# Editing a minibinder against an Impact N-terminal domain-containing protein

The starting design was a 93-residue minibinder set against a helical surface and neighboring loops of the target, an Impact N-terminal domain-containing protein from the Terrabacteria group. All structures and binding outcomes here came from prediction, and none was measured.

Target sequence, possibly a single domain of the protein: MKLLNTYTLEVKKSKFICYYYEVNTVEEVKNIIESLKKEHKKARHIPYAYKIDQIIKKSDDKEPSGTSGMPILNIIEKNNLNHVLIAVVRYFGGIKLGAGGLIRAYGNAAKEGIKVN

Starting binder sequence: SIDAAFDRVADRLVREKLPEYANPDSLLFRNAKATLAGVMIRLYRLMRAGDEAGADRHAEENRAWFEAFAPPPGPFTARGVYQGVLRQLEETQ

The binder's K17, ending helix 1, hydrogen-bonded through its backbone to target R104. In the following loop, L18, E20 and Y21 gathered around target G100, I103 and R104. From binder helix 2, L28 and N31 met target M70. In binder helix 3, A64 and W65 lay against the target's P64 to T67 loop and A99, while R63 sat near the like-charged target K96.

## Trial 1: Y21->N

Next to the starting design, the Y21->N variant was predicted to bind far worse. The binder's loop tyrosine had rested on target I103, and with asparagine the complex could not be modelled with confidence. A short polar amide was probably a poor substitute for a ring covering that hydrophobic side chain.

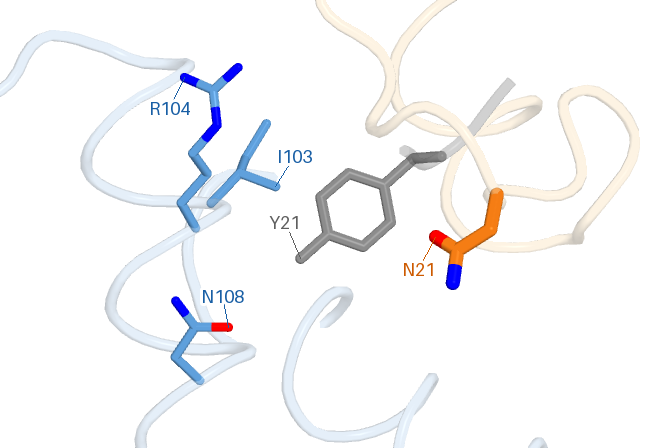
Y21->N overlaid on the earlier pose near target I103, R104 and N108, with the old side chain gray, the new one orange and target residues blue. Throughout, dashed lines are the polar contacts of just the one model drawn; only those that persist from model to model count as bonds in the text.

## Trial 2: L18->V

According to the prediction, the L18->V variant bound far worse than the starting design. In the binder's loop, leucine had packed against target G100, I103 and R104, whereas valine gave no reliable arrangement. Valine is also hydrophobic, but it is shorter and branches nearer the backbone, so reach and shape likely mattered.

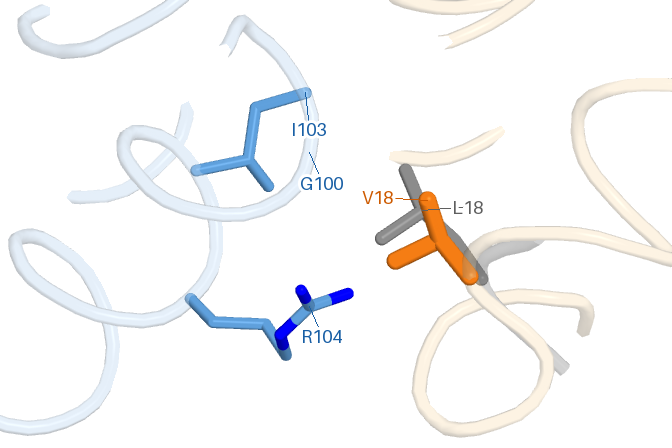
L18->V beside target G100, I103 and R104.

## Trial 3: L27->F

The predicted interaction with the target suffered with L27->F. Leucine, on binder helix 2, had only grazed target M70 and E77. Phenylalanine settled against M70 and L73, so the added hydrophobic contact did not explain the decline, although the ring offered no partner for the charge on E77.

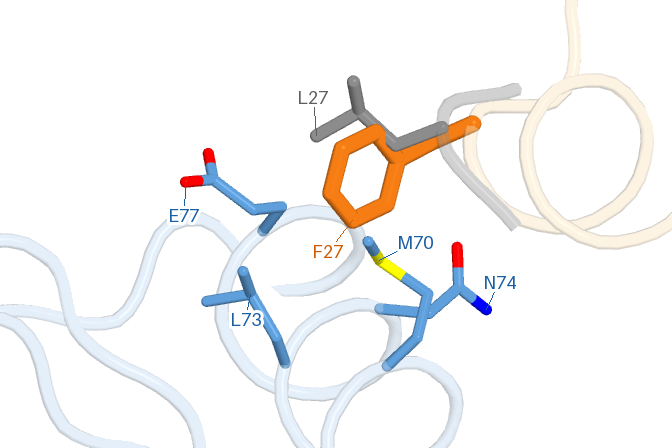
L27->F with target M70, L73, N74 and E77.

## Trial 4: E20->L

E20->L probably impaired binding severely. The binder's loop glutamate had lain against target R104 and formed a salt bridge with it; leucine found no lasting contact. Binder K17 and L18 also lost R104, and L28 left target M70. New contacts from binder N31 to the backbone of target G66 and from W65 to I103 did not compensate. The salt bridge may have anchored the whole loop.

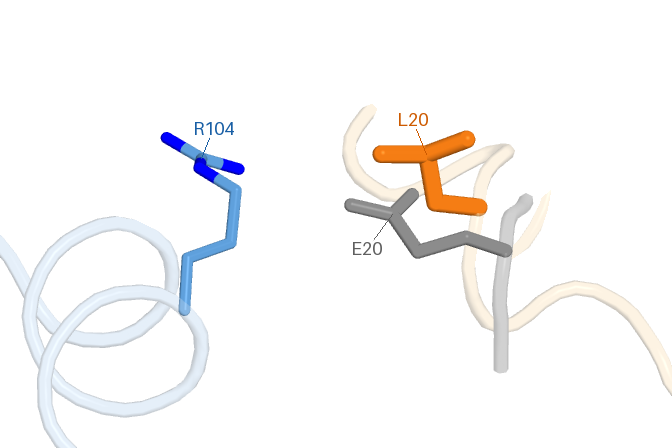
E20->L next to target R104.

## Trial 5: A64->L

The predicted effect of A64->L on binding was strongly detrimental. Alanine, on binder helix 3, had nestled against target P64, G98 and A99, with a hydrogen bond between its backbone and that of A99. Leucine left the placement uncertain, plausibly because such a close approach allowed little room for bulk.

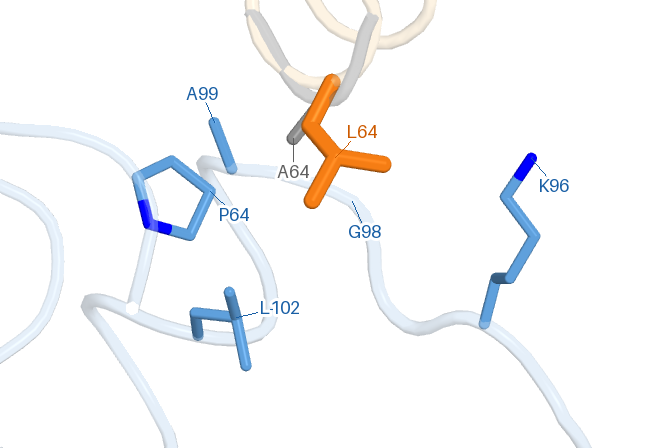
A64->L among target P64, K96, G98, A99 and L102.

## Trial 6: Y21->R

Compared with the starting design, still the best design so far, the Y21->R variant was expected to bind far worse. The tyrosine's contact with target I103 gave way to an unreliable model. Arginine has length, but like asparagine it lacks an aromatic ring, and its charge may have been unwelcome near target R104.

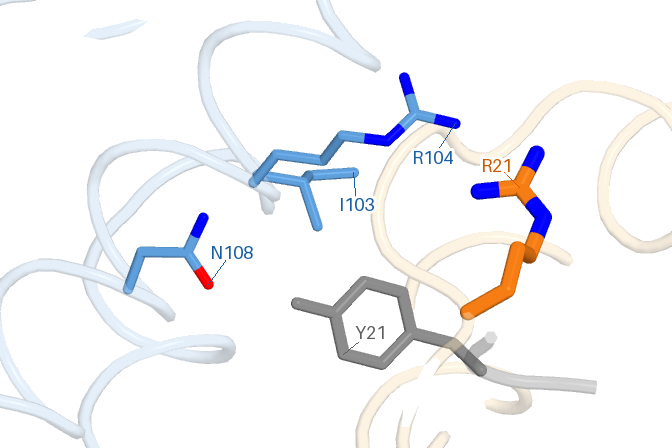
Y21->R overlaid on the earlier pose near target I103, R104 and N108.

## Trial 7: L28->K

The prediction had the L28->K variant binding far worse than the best design so far. From binder helix 2, leucine had covered target M70, P71, N74 and I103. No convincing complex emerged with lysine, whose charge would presumably be costly to bury in this largely nonpolar patch.

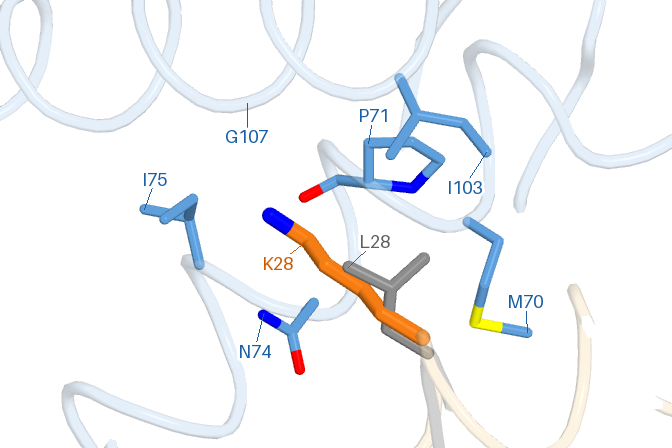
L28->K overlaid on the earlier pose near target M70, P71, N74 and I103.

## Trial 8: L18->Y

The modelled interaction suffered greatly with L18->Y. Where leucine had fitted against target G100, I103 and R104, tyrosine yielded no trustworthy placement. With both a smaller and a larger side chain faring poorly, the site appeared selective for leucine's dimensions.

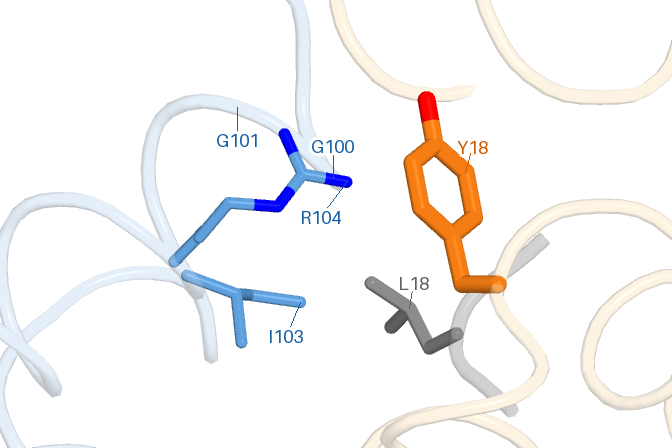
L18->Y beside target G100, G101, I103 and R104.

## Trial 9: L18->E

L18->E probably weakened binding a great deal. Glutamate exchanged leucine's packing on target G100, I103 and R104 for a salt bridge to R104. Binder K17 lost its hydrogen bond to R104 and L28 left target M70, while binder L27, N31 and W65 picked up target N74, G66 and I103, respectively. A charge pair apparently could not replace a well-fitted hydrophobic side chain.

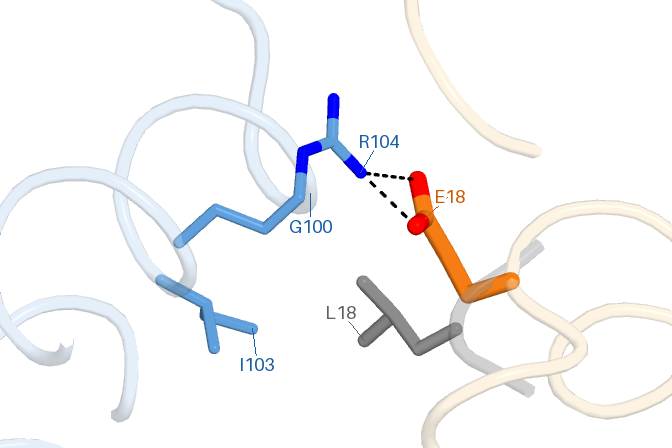
L18->E beside target G100, I103 and R104.

## Trial 10: L28->F

The computed effect of L28->F on binding was very unfavorable. Phenylalanine touched the same target residues as leucine had: M70, P71, N74 and I103. The contacts therefore left the result unexplained. After this trial, the starting design remained the best design so far.

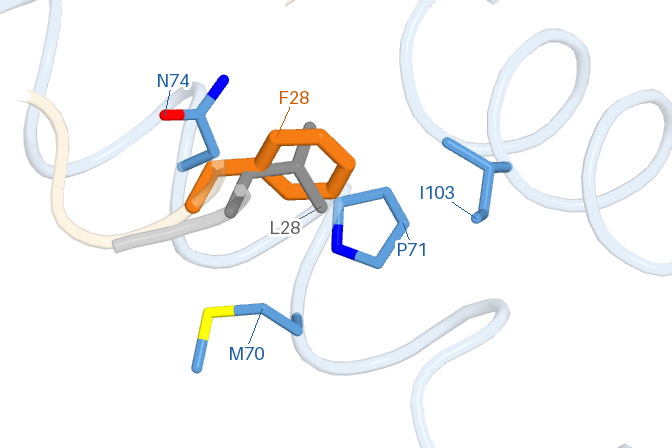
L28->F against target M70, P71, N74 and I103.

## Trial 11: L27->R

Next to the best design so far, the L27->R variant was predicted to bind better. Leucine had merely brushed target M70 and E77, but arginine packed against both and formed a salt bridge with E77. Its long hydrocarbon stem and charged tip seemed to suit this mixed surface in a way phenylalanine had not. The edit was carried forward.

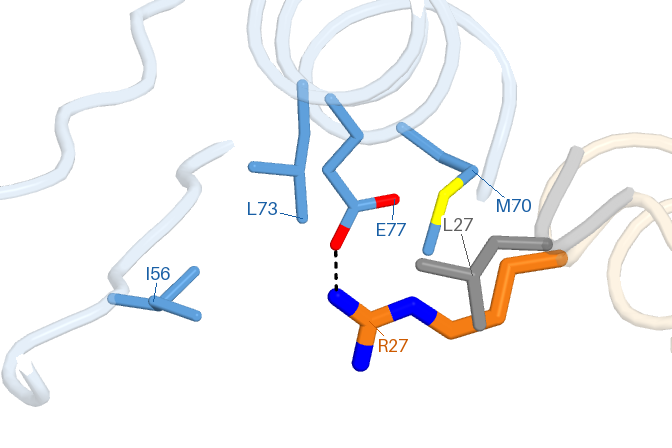
L27->R with target I56, M70, L73 and E77.

## Trial 12: A64->G

According to the prediction, adding A64->G made binding far worse than in the best design so far, which now carried R27. Glycine kept the backbone hydrogen bond to target A99 but lost alanine's packing on P64, G98 and A99. The methyl group probably filled a small space, and glycine's flexibility may also have loosened binder helix 3.

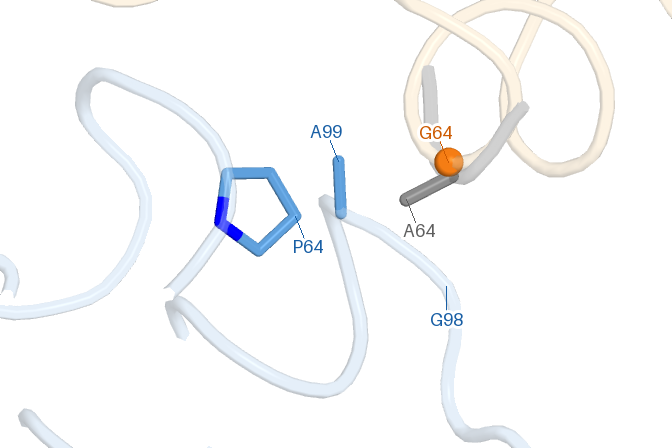
A64->G beside target P64, G98 and A99.

## Trial 13: A32->I

The predicted interaction benefited from A32->I. Alanine, on binder helix 2, had made no consistent contact, whereas isoleucine reached target I103, a natural hydrophobic partner. The surroundings adjusted: binder Y21 gained target R104, binder L18 and L28 released I103, and binder F69 lost target G100. Better coverage of I103 may have outweighed those losses. I32 joined R27 in the best design so far.

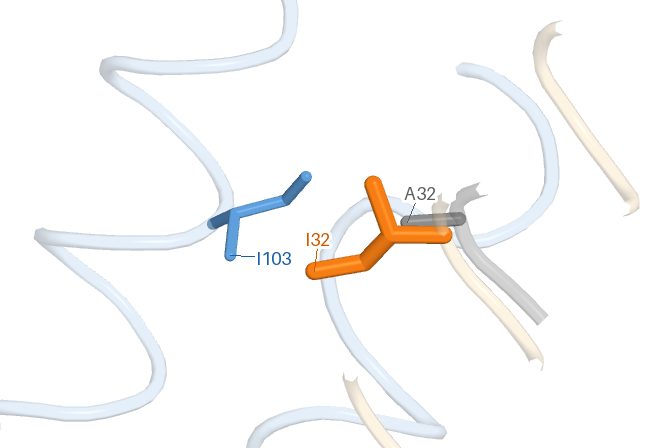
A32->I next to target I103.

## Trial 14: A64->L

A64->L, now made alongside R27 and I32, probably impaired binding severely again. This time leucine could be placed against target P64, G98 and A99, but alanine's backbone hydrogen bond to A99 was gone, and binder L18 lost target R104. Together with the glycine result, this suggested that alanine was large enough to pack yet small enough to let the backbones meet.

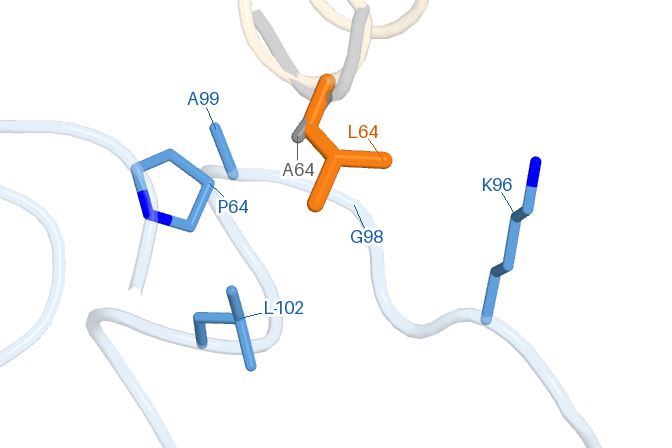
A64->L among target P64, K96, G98, A99 and L102.

## Trial 15: I32->E

The predicted effect of I32->E on binding was sharply detrimental. Glutamate retained isoleucine's contact with target I103 and added G66; binder L18 regained I103, while Y21 lost target R104. Neither of the glutamate's neighbors offered a positive charge, so it probably gave up contact with water for little return.

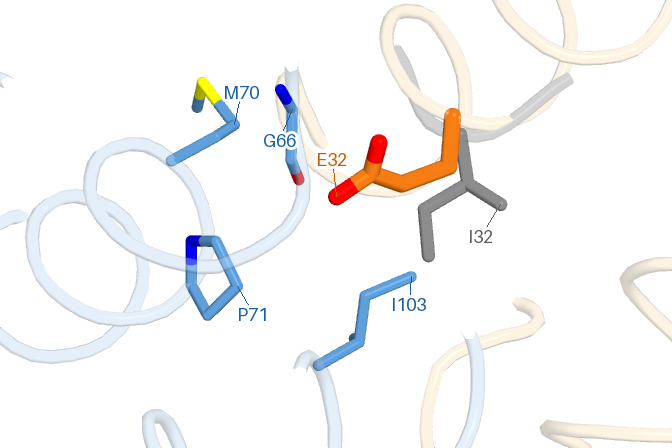
I32->E with target G66, M70, P71 and I103.

## Trial 16: L28->F

With R27 and I32 present, the L28->F variant was predicted to bind about as well as the best design so far. Phenylalanine kept leucine's contacts with target M70, P71 and N74 and added I103. Binder E20 gained packing on target R104, while Y21 lost it and R27 left target M70. The contacts did not explain why the ring was tolerated here but not in trial 10, though the result showed that an edit's effect can depend on the surrounding sequence. Leucine was retained.

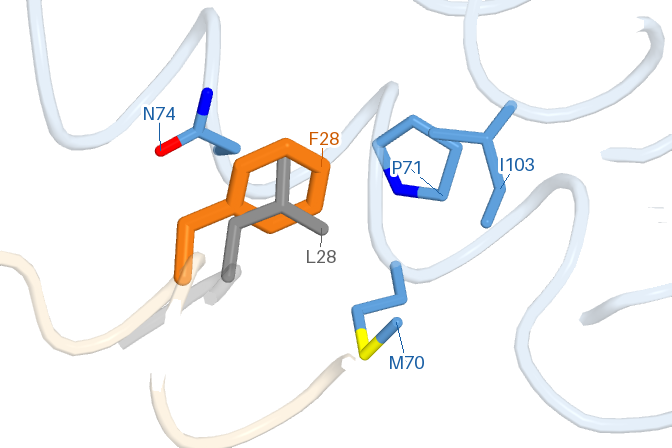
L28->F against target M70, P71, N74 and I103.

## Trial 17: I32->R

In the prediction, the I32->R variant bound far worse than the best design so far. Isoleucine had rested on target I103, and arginine produced no dependable complex. Since both charges fared poorly here, the site most likely called for a nonpolar side chain.

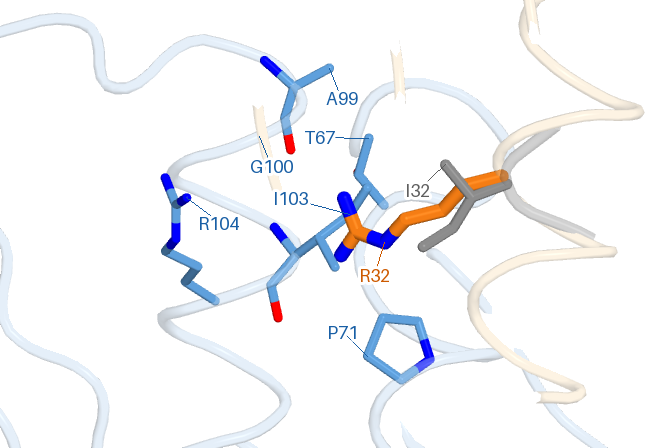
I32->R overlaid on the earlier pose near target T67, P71, A99 and I103.

## Trial 18: W65->Q

The computed interaction suffered heavily with W65->Q. Tryptophan, on binder helix 3, had hydrogen-bonded to the backbone of target S65 and lain against T67 and A99. Glutamine only skimmed those residues. Binder A64 lost target G98, and a new contact between binder T35 and target S65 did not make up the difference. Glutamine can donate a hydrogen bond too, but it probably lacked the broad, rigid surface needed to hold one here.

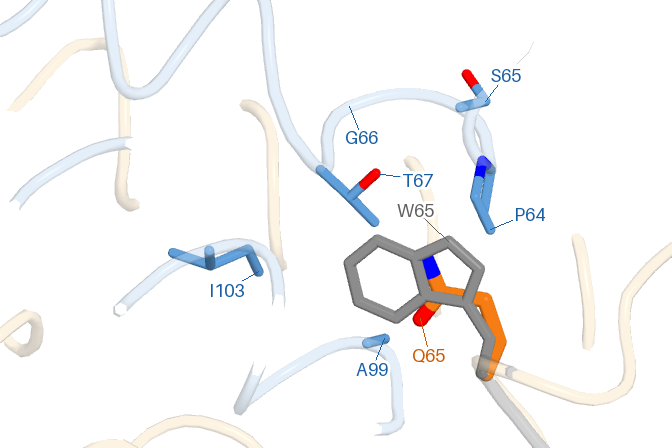
W65->Q with target P64, S65, G66, T67, A99 and I103.

## The final design

The best design overall carried L27->R and A32->I. It was predicted to bind far better than the starting design, with a confidently modelled interface.

Final binder sequence: SIDAAFDRVADRLVREKLPEYANPDSRLFRNIKATLAGVMIRLYRLMRAGDEAGADRHAEENRAWFEAFAPPPGPFTARGVYQGVLRQLEETQ

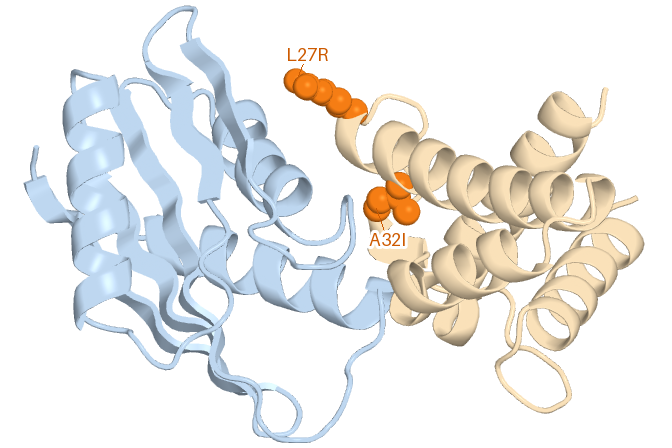
The final complex, with the target pale blue, the binder pale orange and the side chains that differ from the start as orange spheres.

## What this target wants from a binder

Around target G100, I103 and R104, the predictions favored leucine at binder position 18, tyrosine at 21 and isoleucine at 32, with glutamate at 20 pairing with R104. Along target M70, P71 and N74, they favored leucine at binder position 28, where phenylalanine at best broke even. Beside it, arginine at 27 supplied both packing on target M70 and a salt bridge to E77.

Near target P64 to T67 and A99, the predictions favored alanine at binder position 64, which combined close packing with a backbone hydrogen bond, and tryptophan at 65, which combined a broad ring with a hydrogen bond donor.

They disfavored charges at binder positions 18, 21, 28 and 32, changes of size at 18 and 64, smaller polar replacements for the rings at 21 and 65, and hydrophobic residues in place of the charged partners at 20 and 27.